The starting design was a 71-residue minibinder modeled against a transglycosylase-like protein with an SLT domain from Halomonas xianhensis.

Target sequence: MSETCEQCFSLKPEQFAAQKKHIGVVGKKITKAVLKSAIASLAITVQSALANPLAGTLFDTTGTEIGVDPLLLYSVALAESANGPGHGSVSPWPWTVRALDQAIYASSKEEAKVQLERLLNESPSVDVGMMQVNTRWNGHRVSHPSELLEPAKALEIGGEILLEAINSAPGDLELGIGRYHTWADEAVARNYGQRILAIYRNIKAAFGDDGGRP

Starting design: MAKEPETPEEWEAQQGLSPELAEILRLLKENSERGPPTDDPDDPAGSTFDRFLNEPIDPDALREFLRRALK

The predicted pose of the binder on its target:
Amino acid sequence: MSETCEQCFSLKPEQFAAQKKHIGVVGKKITKAVLKSAIASLAITVQSALANPLAGTLFDTTGTEIGVDPLLLYSVALAESANGPGHGSVSPWPWTVRALDQAIYASSKEEAKVQLERLLNESPSVDVGMMQVNTRWNGHRVSHPSELLEPAKALEIGGEILLEAINSAPGDLELGIGRYHTWADEAVARNYGQRILAIYRNIKAAFGDDGGRP
Amino acid sequence: MAKEPETPEEWEAQQGLSPELAEILRLLKENSERGPPTDDPDDPAGSTFDRFLNEPIDPDALREFLRRALK
């Protein structure tokens, strides 16, 4: 009885700490050295295809801090919120709010807050921000749902959810990634995971063979 | 630190994408907005960016598209 509810909540940090300790140490030094070399030869050379095309971005720093592959984090953000027709950007869109039959790509954070409040008056289940974090199932991770309209917070929270999902299926990355989308239906989860991995591989292919493709 | 962006321009600046990645995404978007080429049915209007976000693209075909677009 005393371990049922509170134990599930309080035991998670230990699992995260162990994961972060093993993952975070090595990659930083290599990335730093490569970046320093690249400032002198950033132009269209063979070296322009660095191992991490997101080096120095918010995706890189956030992914590294929480222990998720930055390119995978970016792939999810693209899939969830790359802007629709008529927007100027082809990148994850931080001011995206979506409920069942409405998808809103707001032109500012302030506009998105207005739409978020309106949608929450109609449904407890709203997908918010560039990671499309759901308010019903994950709203407890923030003090207010509008925090998910902040790029850094969205990546932190969405990345934590993604890492939990991946760790739920060790050795089965497709299913693990798919659990970012759904835990209830394995076929649907795997379709989502396949989509995310396709984006991931498309980006790697655009930068040439980075060692992952024959 | 990562200051909260308020406008699309601030967000684009803050992302800090590598010049190479930013150019690739721009080319994919530009191609998707161009409309269908009459003599290339394998690259219909509005499809290249949508395909990139939804399905595997043959790596050789993708790199060939980028070579042509980058001049």

All structures and binding effects described here were computed, and none was tested experimentally.

The binder lay across the target with four helices and their connecting loops. On its first helix, W11 sat among target F59, W93, P94, M130 and P151, while Q15 hydrogen-bonded to target S91. Binder L17, in the next loop, rested on target Y74, and the second helix placed E20, L21 and I24 against target F207. The third and fourth helices, with the loop between them, followed the target helix that carries R195, I199, N202 and A206.

## Trial 1

The G16→K, I24→V, F52→L variant was predicted to be a much worse binder than the starting design, which remained the running best. It could not be placed reliably on the target. Binder I24 had lain against target A206 and F207, and F52 against target N202 and I203, so shrinking both may have left that largely nonpolar surface poorly covered. Lysine also added bulk and charge where glycine had grazed target A55 and T57.

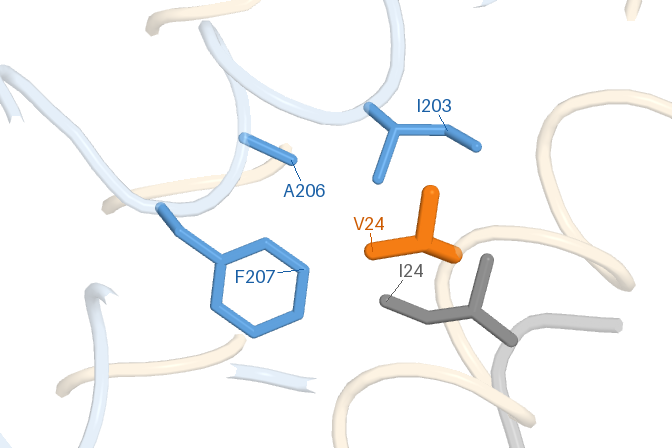
Binder I24→V near target I203, A206 and F207, with the old side chain gray, the new one orange and target residues blue. In every panel, a dashed line is a polar contact in that particular model; the text goes by what most predictions agree on, which may be fewer bonds.

## Trial 2

Relative to the running best, E6→K, Q14→Y and S32→Q together seemed to strongly favor complex formation in the model, and all three were carried forward. Binder Q14 had made no lasting contact, whereas tyrosine settled against target L58 and P151. An aromatic ring suits leucine and proline surfaces, making this the likeliest contribution, although it was not isolated. Binder position 6 still only brushed the target, and position 32 stayed clear of it.

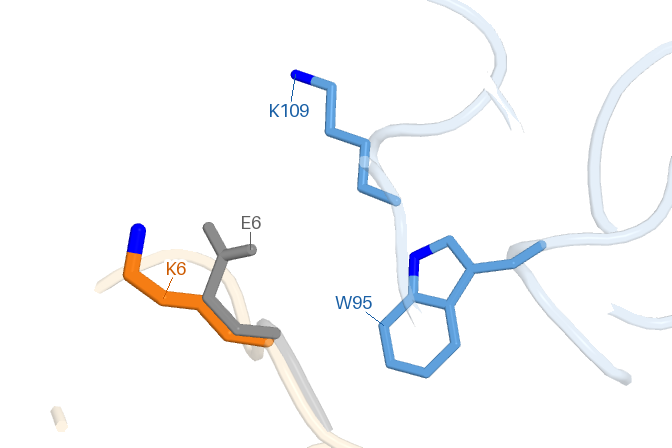
Binder E6→K beside target W95 and K109.

## Trial 3

Combining W11→I, S18→F and E55→D gave a large predicted affinity loss, and the variant was dropped. No dependable complex emerged. Binder W11 had filled a site lined by target L58, F59, W93, P94, M130 and P151, and had hydrogen-bonded to the backbone of target P92. Isoleucine offers neither the broad ring nor a side-chain donor, a plausible cause. Binder S18 had only skimmed target P53, and E55 had engaged target N202 through its backbone.

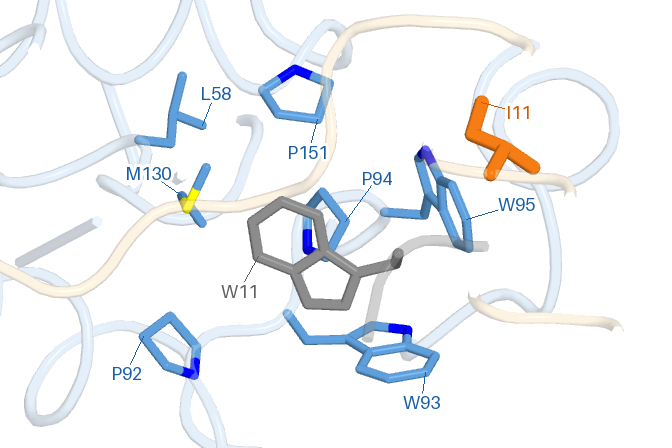
Binder W11→I, overlaid on the earlier pose, among target L58, P92, W93, P94, M130 and P151.

## Trial 4

Here Q15→F, E20→R and L53→I were examined. Predicted binding was greatly diminished, so the running best stood. The binder shifted, and its F15 met target F59 but lacked glutamine's hydrogen bonds to target S91 and the L58 backbone. Binder R20 left target F207, while I53 gave up leucine's packing on target L78 and I199 and its backbone bond to target R195. With contacts also lost near the binder's N-terminus, the trouble could not be traced to one side chain.

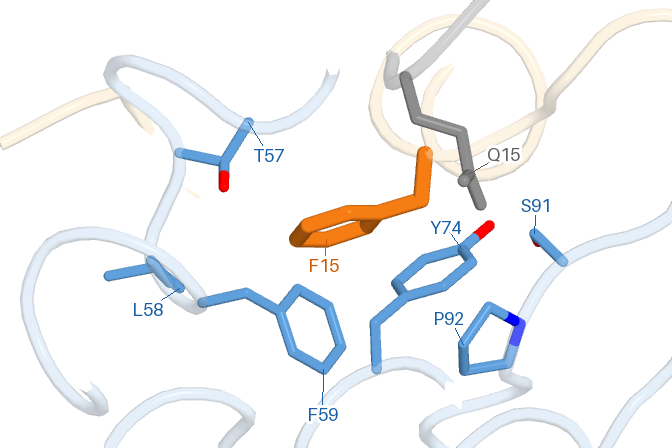
Binder Q15→F near target L58, F59, S91 and P92, with the old binder overlaid on the new pose.

## Trial 5

The K6→E, I57→F, L62→F variant looked far weaker than the running best in the predictions and was set aside. Binder L62 had touched both target N202 and A206, but phenylalanine kept only A206, suggesting that a rigid ring fitted this helix face less well. Binder F57 retained isoleucine's contacts with target N202, and position 6 remained peripheral. Binder P8 also left target W95, yet these modest changes did not fully explain so large a decline.

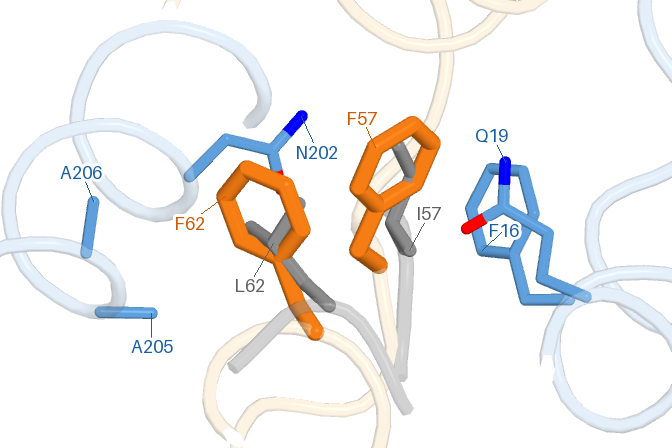
Binder L62→F and I57→F near target N202, A205 and A206, with the old binder overlaid on the new pose.

## Trial 6

Compared with the running best, E20→R, S47→V and L53→I were predicted to favor complex formation, and the variant took its place. This time binder R20 stayed on target F207, as glutamate had; arginine's long chain and flat charged group can both lie against an aromatic ring. Binder I53 kept target I199 and the backbone bond to target R195, losing target L78. Position 47 made no lasting contact before or after.

Elsewhere, binder Q15 gained target F59 as W11 lost it, and binder L62 reached target A205. The contacts offered no clear cause for the gain, but two of these replacements had appeared in trial 4, so their companions evidently mattered.

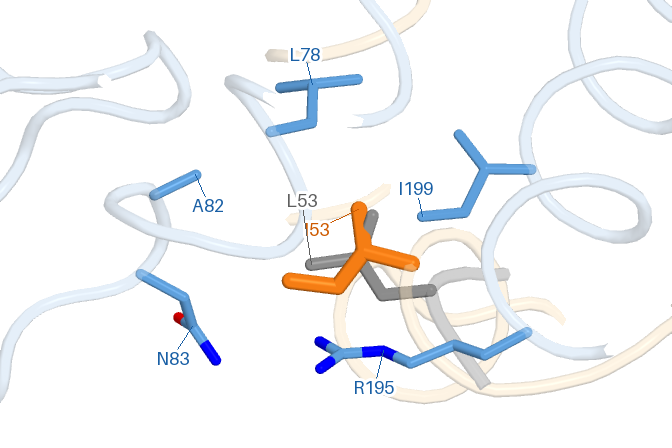
Binder L53→I near target L78, R195 and I199.

## Trial 7

The set L17→V, L21→R and F52→W brought a steep fall in predicted affinity and was not kept. The model found no trustworthy placement. Both binder leucines had rested on target Y74, with L21 also reaching target F207. Valine shortened one, and arginine put a charge into the other's hydrophobic setting. Tryptophan may also have been too bulky for the place binder F52 had occupied against target N202 and I203.

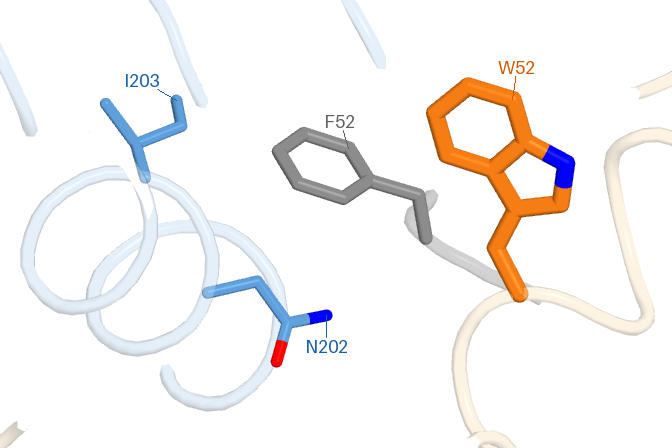
Binder F52→W, overlaid on the earlier pose, beside target N202 and I203.

## Trial 8

This trial examined R20→Y, R51→H and L66→W. Modeled binding dropped sharply, leaving the running best unchanged. Binder Y20 kept target F207 and added target L50. Binder W66 traded leucine's packing on target A206 for a hydrogen bond to its backbone and contacts with target F207 and R213, while H51 lost a faint touch on target N202. However, the pose moved, and binder W11 and Q15 both lost target L58. The larger rings may have gained local contacts at the first helix's expense.

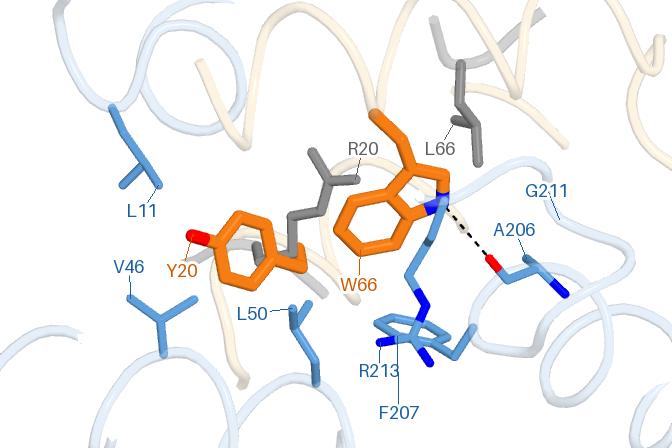
Binder L66→W and R20→Y near target L50, A206, F207 and R213, with the old binder overlaid on the new pose.

## Trial 9

The Q15→P, F49→A, L66→W variant was expected to bind much worse than the running best and was discarded. Proline lost binder Q15's contacts with target L58, F59 and S91; it lacks a backbone NH and tends to disrupt helices. Alanine barely reached target V90, where binder F49 had covered target A82, N83 and V90. Binder W66 stayed on target A206. The pose shifted, plausibly because two separate supports had gone.

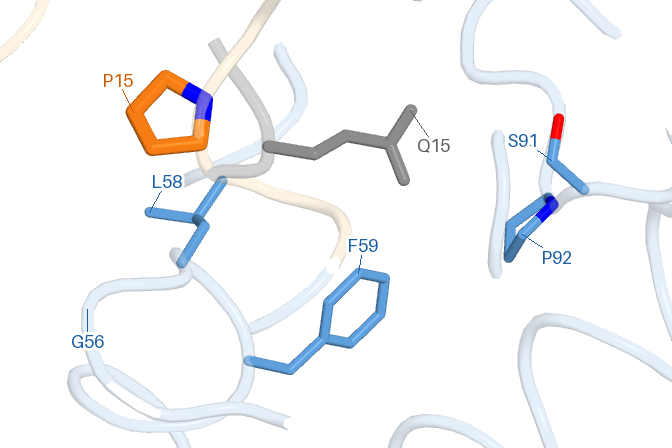
Binder Q15→P near target L58, F59, S91 and P92.

## Trial 10

Against the running best, Y14→Q, R20→E and L62→F appeared to disfavor the modeled complex, and none was retained. Restoring glutamine at binder position 14 removed the packing on target L58 and P151, consistent with tyrosine having helped in trial 2. Binder E20 still lay on target F207. Binder F62 kept target N202 but lost A205 and A206, again covering less of that helix than leucine had.

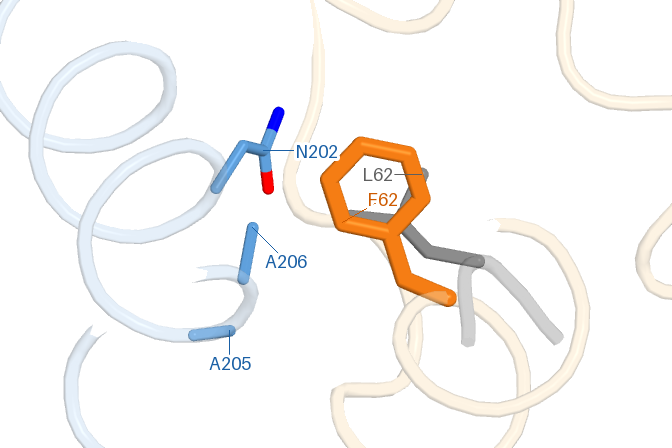
Binder L62→F beside target N202, A205 and A206.

## Trial 11

With R20→A, N54→F and E55→K came a large loss of predicted affinity, so the running best held. Binder N54 had hydrogen-bonded to target R195, whereas phenylalanine could only lean against it, which may have been a poor exchange. Binder A20 still touched target F207, and K55 preserved the backbone bond to target N202. Elsewhere, binder I24 lost target A206, and binder L17 replaced Q15 against target F59.

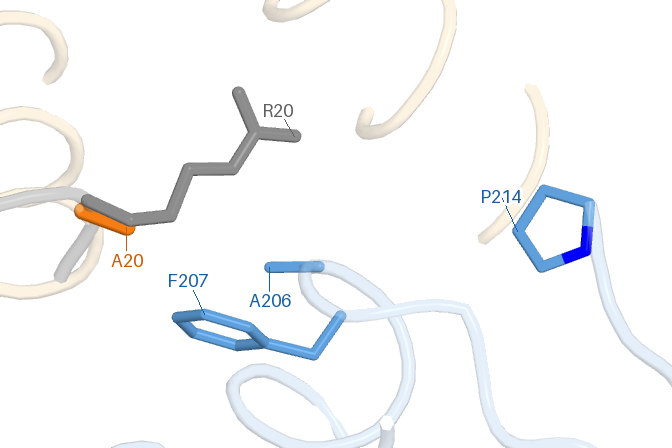
Binder R20→A near target A206, F207 and P214.

## Trial 12

Next, T7→N, Q15→L and R51→T were examined. Predicted binding was diminished, and the variant was left behind. Binder L15 kept target F59 and reached target M130, a sensible hydrophobic match, but lost the hydrogen bonds to target S91 and the L58 backbone. Binder positions 7 and 51 had made only glancing contacts. Although binder E12 gained hydrogen bonds to target S89 and S91, binder E4, P5 and P8 each lost packing, which perhaps outweighed the gains.

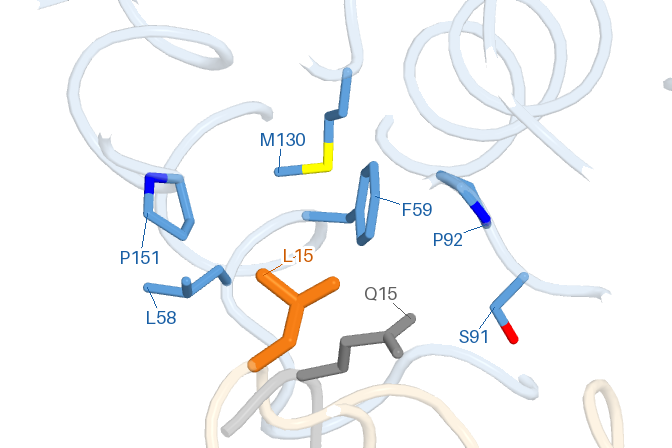
Binder Q15→L among target L58, F59, S91 and M130.

## Trial 13

The R20→N, N54→D, E55→V variant came out as a far poorer predicted binder than the running best and went no further. Its position on the target was unresolved. Aspartate at binder position 54 might have been expected to pair with target R195, as asparagine had, so simple charge matching did not explain the result. Binder R20 had rested on target F207, and E55 had bonded through its backbone to target N202; a shorter chain at one or a branched chain at the other may have contributed.

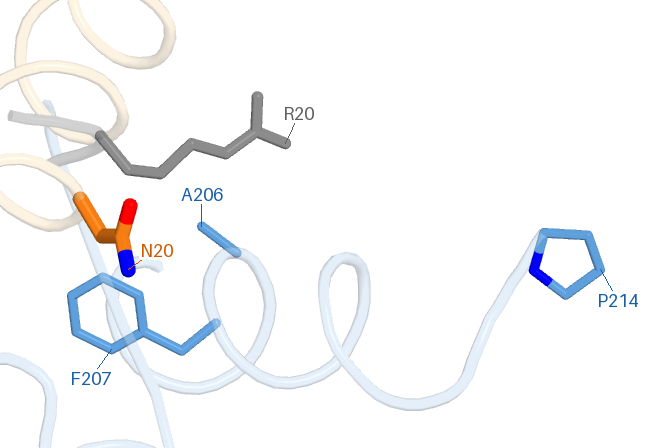
Binder R20→N near target A206, F207 and P214.

## Trial 14

Relative to the running best, E4→L, L21→A and L62→P were computed to strongly disfavor complex formation, and they were not adopted. No credible pose was obtained. Leucine could not maintain binder E4's salt bridge to target K109. Alanine removed most of the side chain with which binder L21 had spanned target Y74 and F207, and proline probably distorted the fourth helix where it met target N202, A205 and A206.

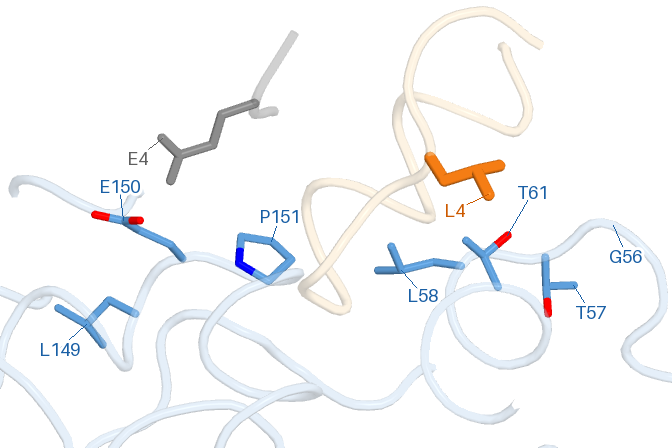
Binder E4→L, overlaid on the earlier pose, near target L58, E150 and P151.

## Trial 15

The combination L17→Y, R51→M and L62→F lowered predicted affinity and was not carried forward. Binder Y17 left target Y74, where leucine had nestled, and merely brushed target T57 and S91, suggesting that the ring did not fit there. Binder F62 kept target N202 and A206 but lost A205, while position 51 still only grazed target N202. Binder P8, Q15 and I24 also lost packing.

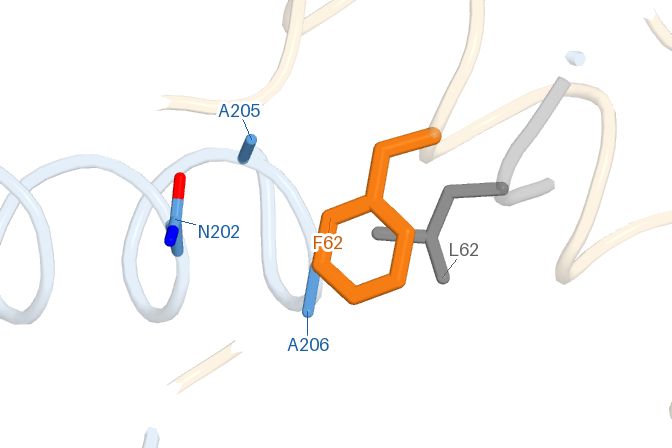
Binder L62→F against target N202, A205 and A206.

## Trial 16

Here Q15→F, K29→R and A61→V were examined. Predicted binding was enhanced, and the variant became the running best. Binder F15 gave up the hydrogen bond to target S91 but kept the backbone bond to target L58, and it spread from target F59 onto P92, P94 and M130. Binder R29 stayed on target V90 while losing lysine's bond to target N83, and position 61 remained off the interface. Binder W11 gained target W95, and binder E4 lost its salt bridge.

Filling the hydrophobic pocket was the likeliest benefit. The same phenylalanine had reached only target F59 in trial 4, so its value seemed to depend on the surrounding sequence and pose.

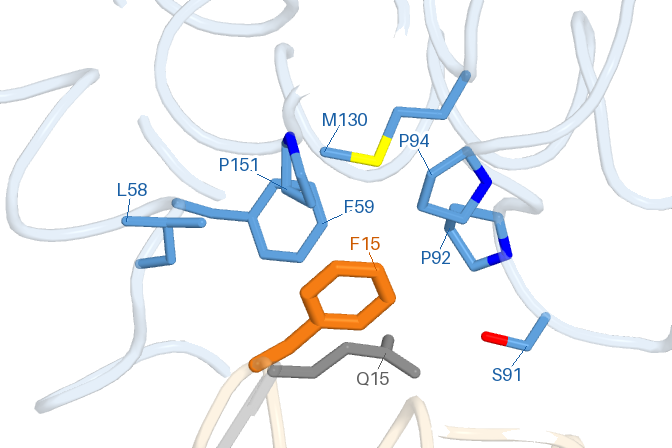
Binder Q15→F among target L58, F59, P92, P94 and M130.

## The overall best

The trial 16 variant was the best design, with a confidently modeled interface and far better predicted binding than the start. It carried E6→K, Q14→Y, Q15→F, E20→R, K29→R, S32→Q, S47→V, L53→I and A61→V.

Final design: MAKEPKTPEEWEAYFGLSPRLAEILRLLRENQERGPPTDDPDDPAGVTFDRFINEPIDPDVLREFLRRALK

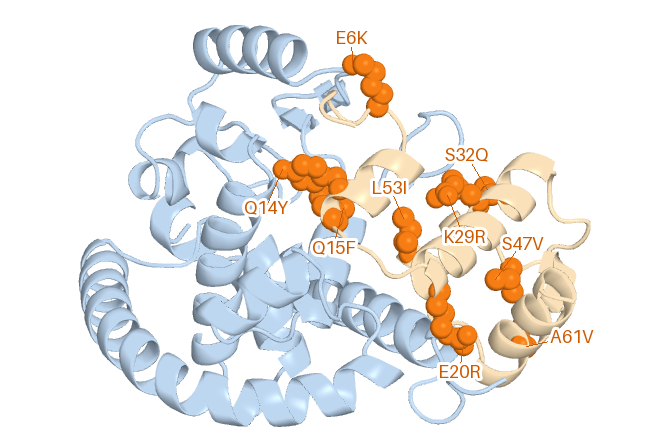
The final complex, with the target pale blue, the binder pale orange and side chains that differ from the start shown as orange spheres.

## What the target wanted from a binder

Because replacements always came in groups, the preferences at single positions remained inferences. The predictions favored an aromatic cluster of binder W11, Y14 and F15 over the patch formed by target F59, P92 to W95, M130 and P151, provided position 15 kept its backbone bond to target L58. They also favored aliphatic chains at binder positions 17, 21 and 24 across target Y74, A206 and F207, with arginine tolerated at position 20 and phenylalanine at 49 covering target A82 and V90.

Along the target helix from R195 to A206, the favored arrangement was binder F52, leucine or isoleucine at 53, asparagine at 54, and leucines at 62 and 66. Backbone hydrogen bonds from binder positions 52, 55 and 57 to target N202, and from 53 to target R195, suggested that the local shape mattered too.

The predictions argued against shrinking binder W11, L21 or F49, putting a charge at 21, placing proline in the contacting helices, or using larger rings at 17, 52, 62 or 66. Added bulk was favored where it filled an available hydrophobic surface while the rest of the binder stayed seated.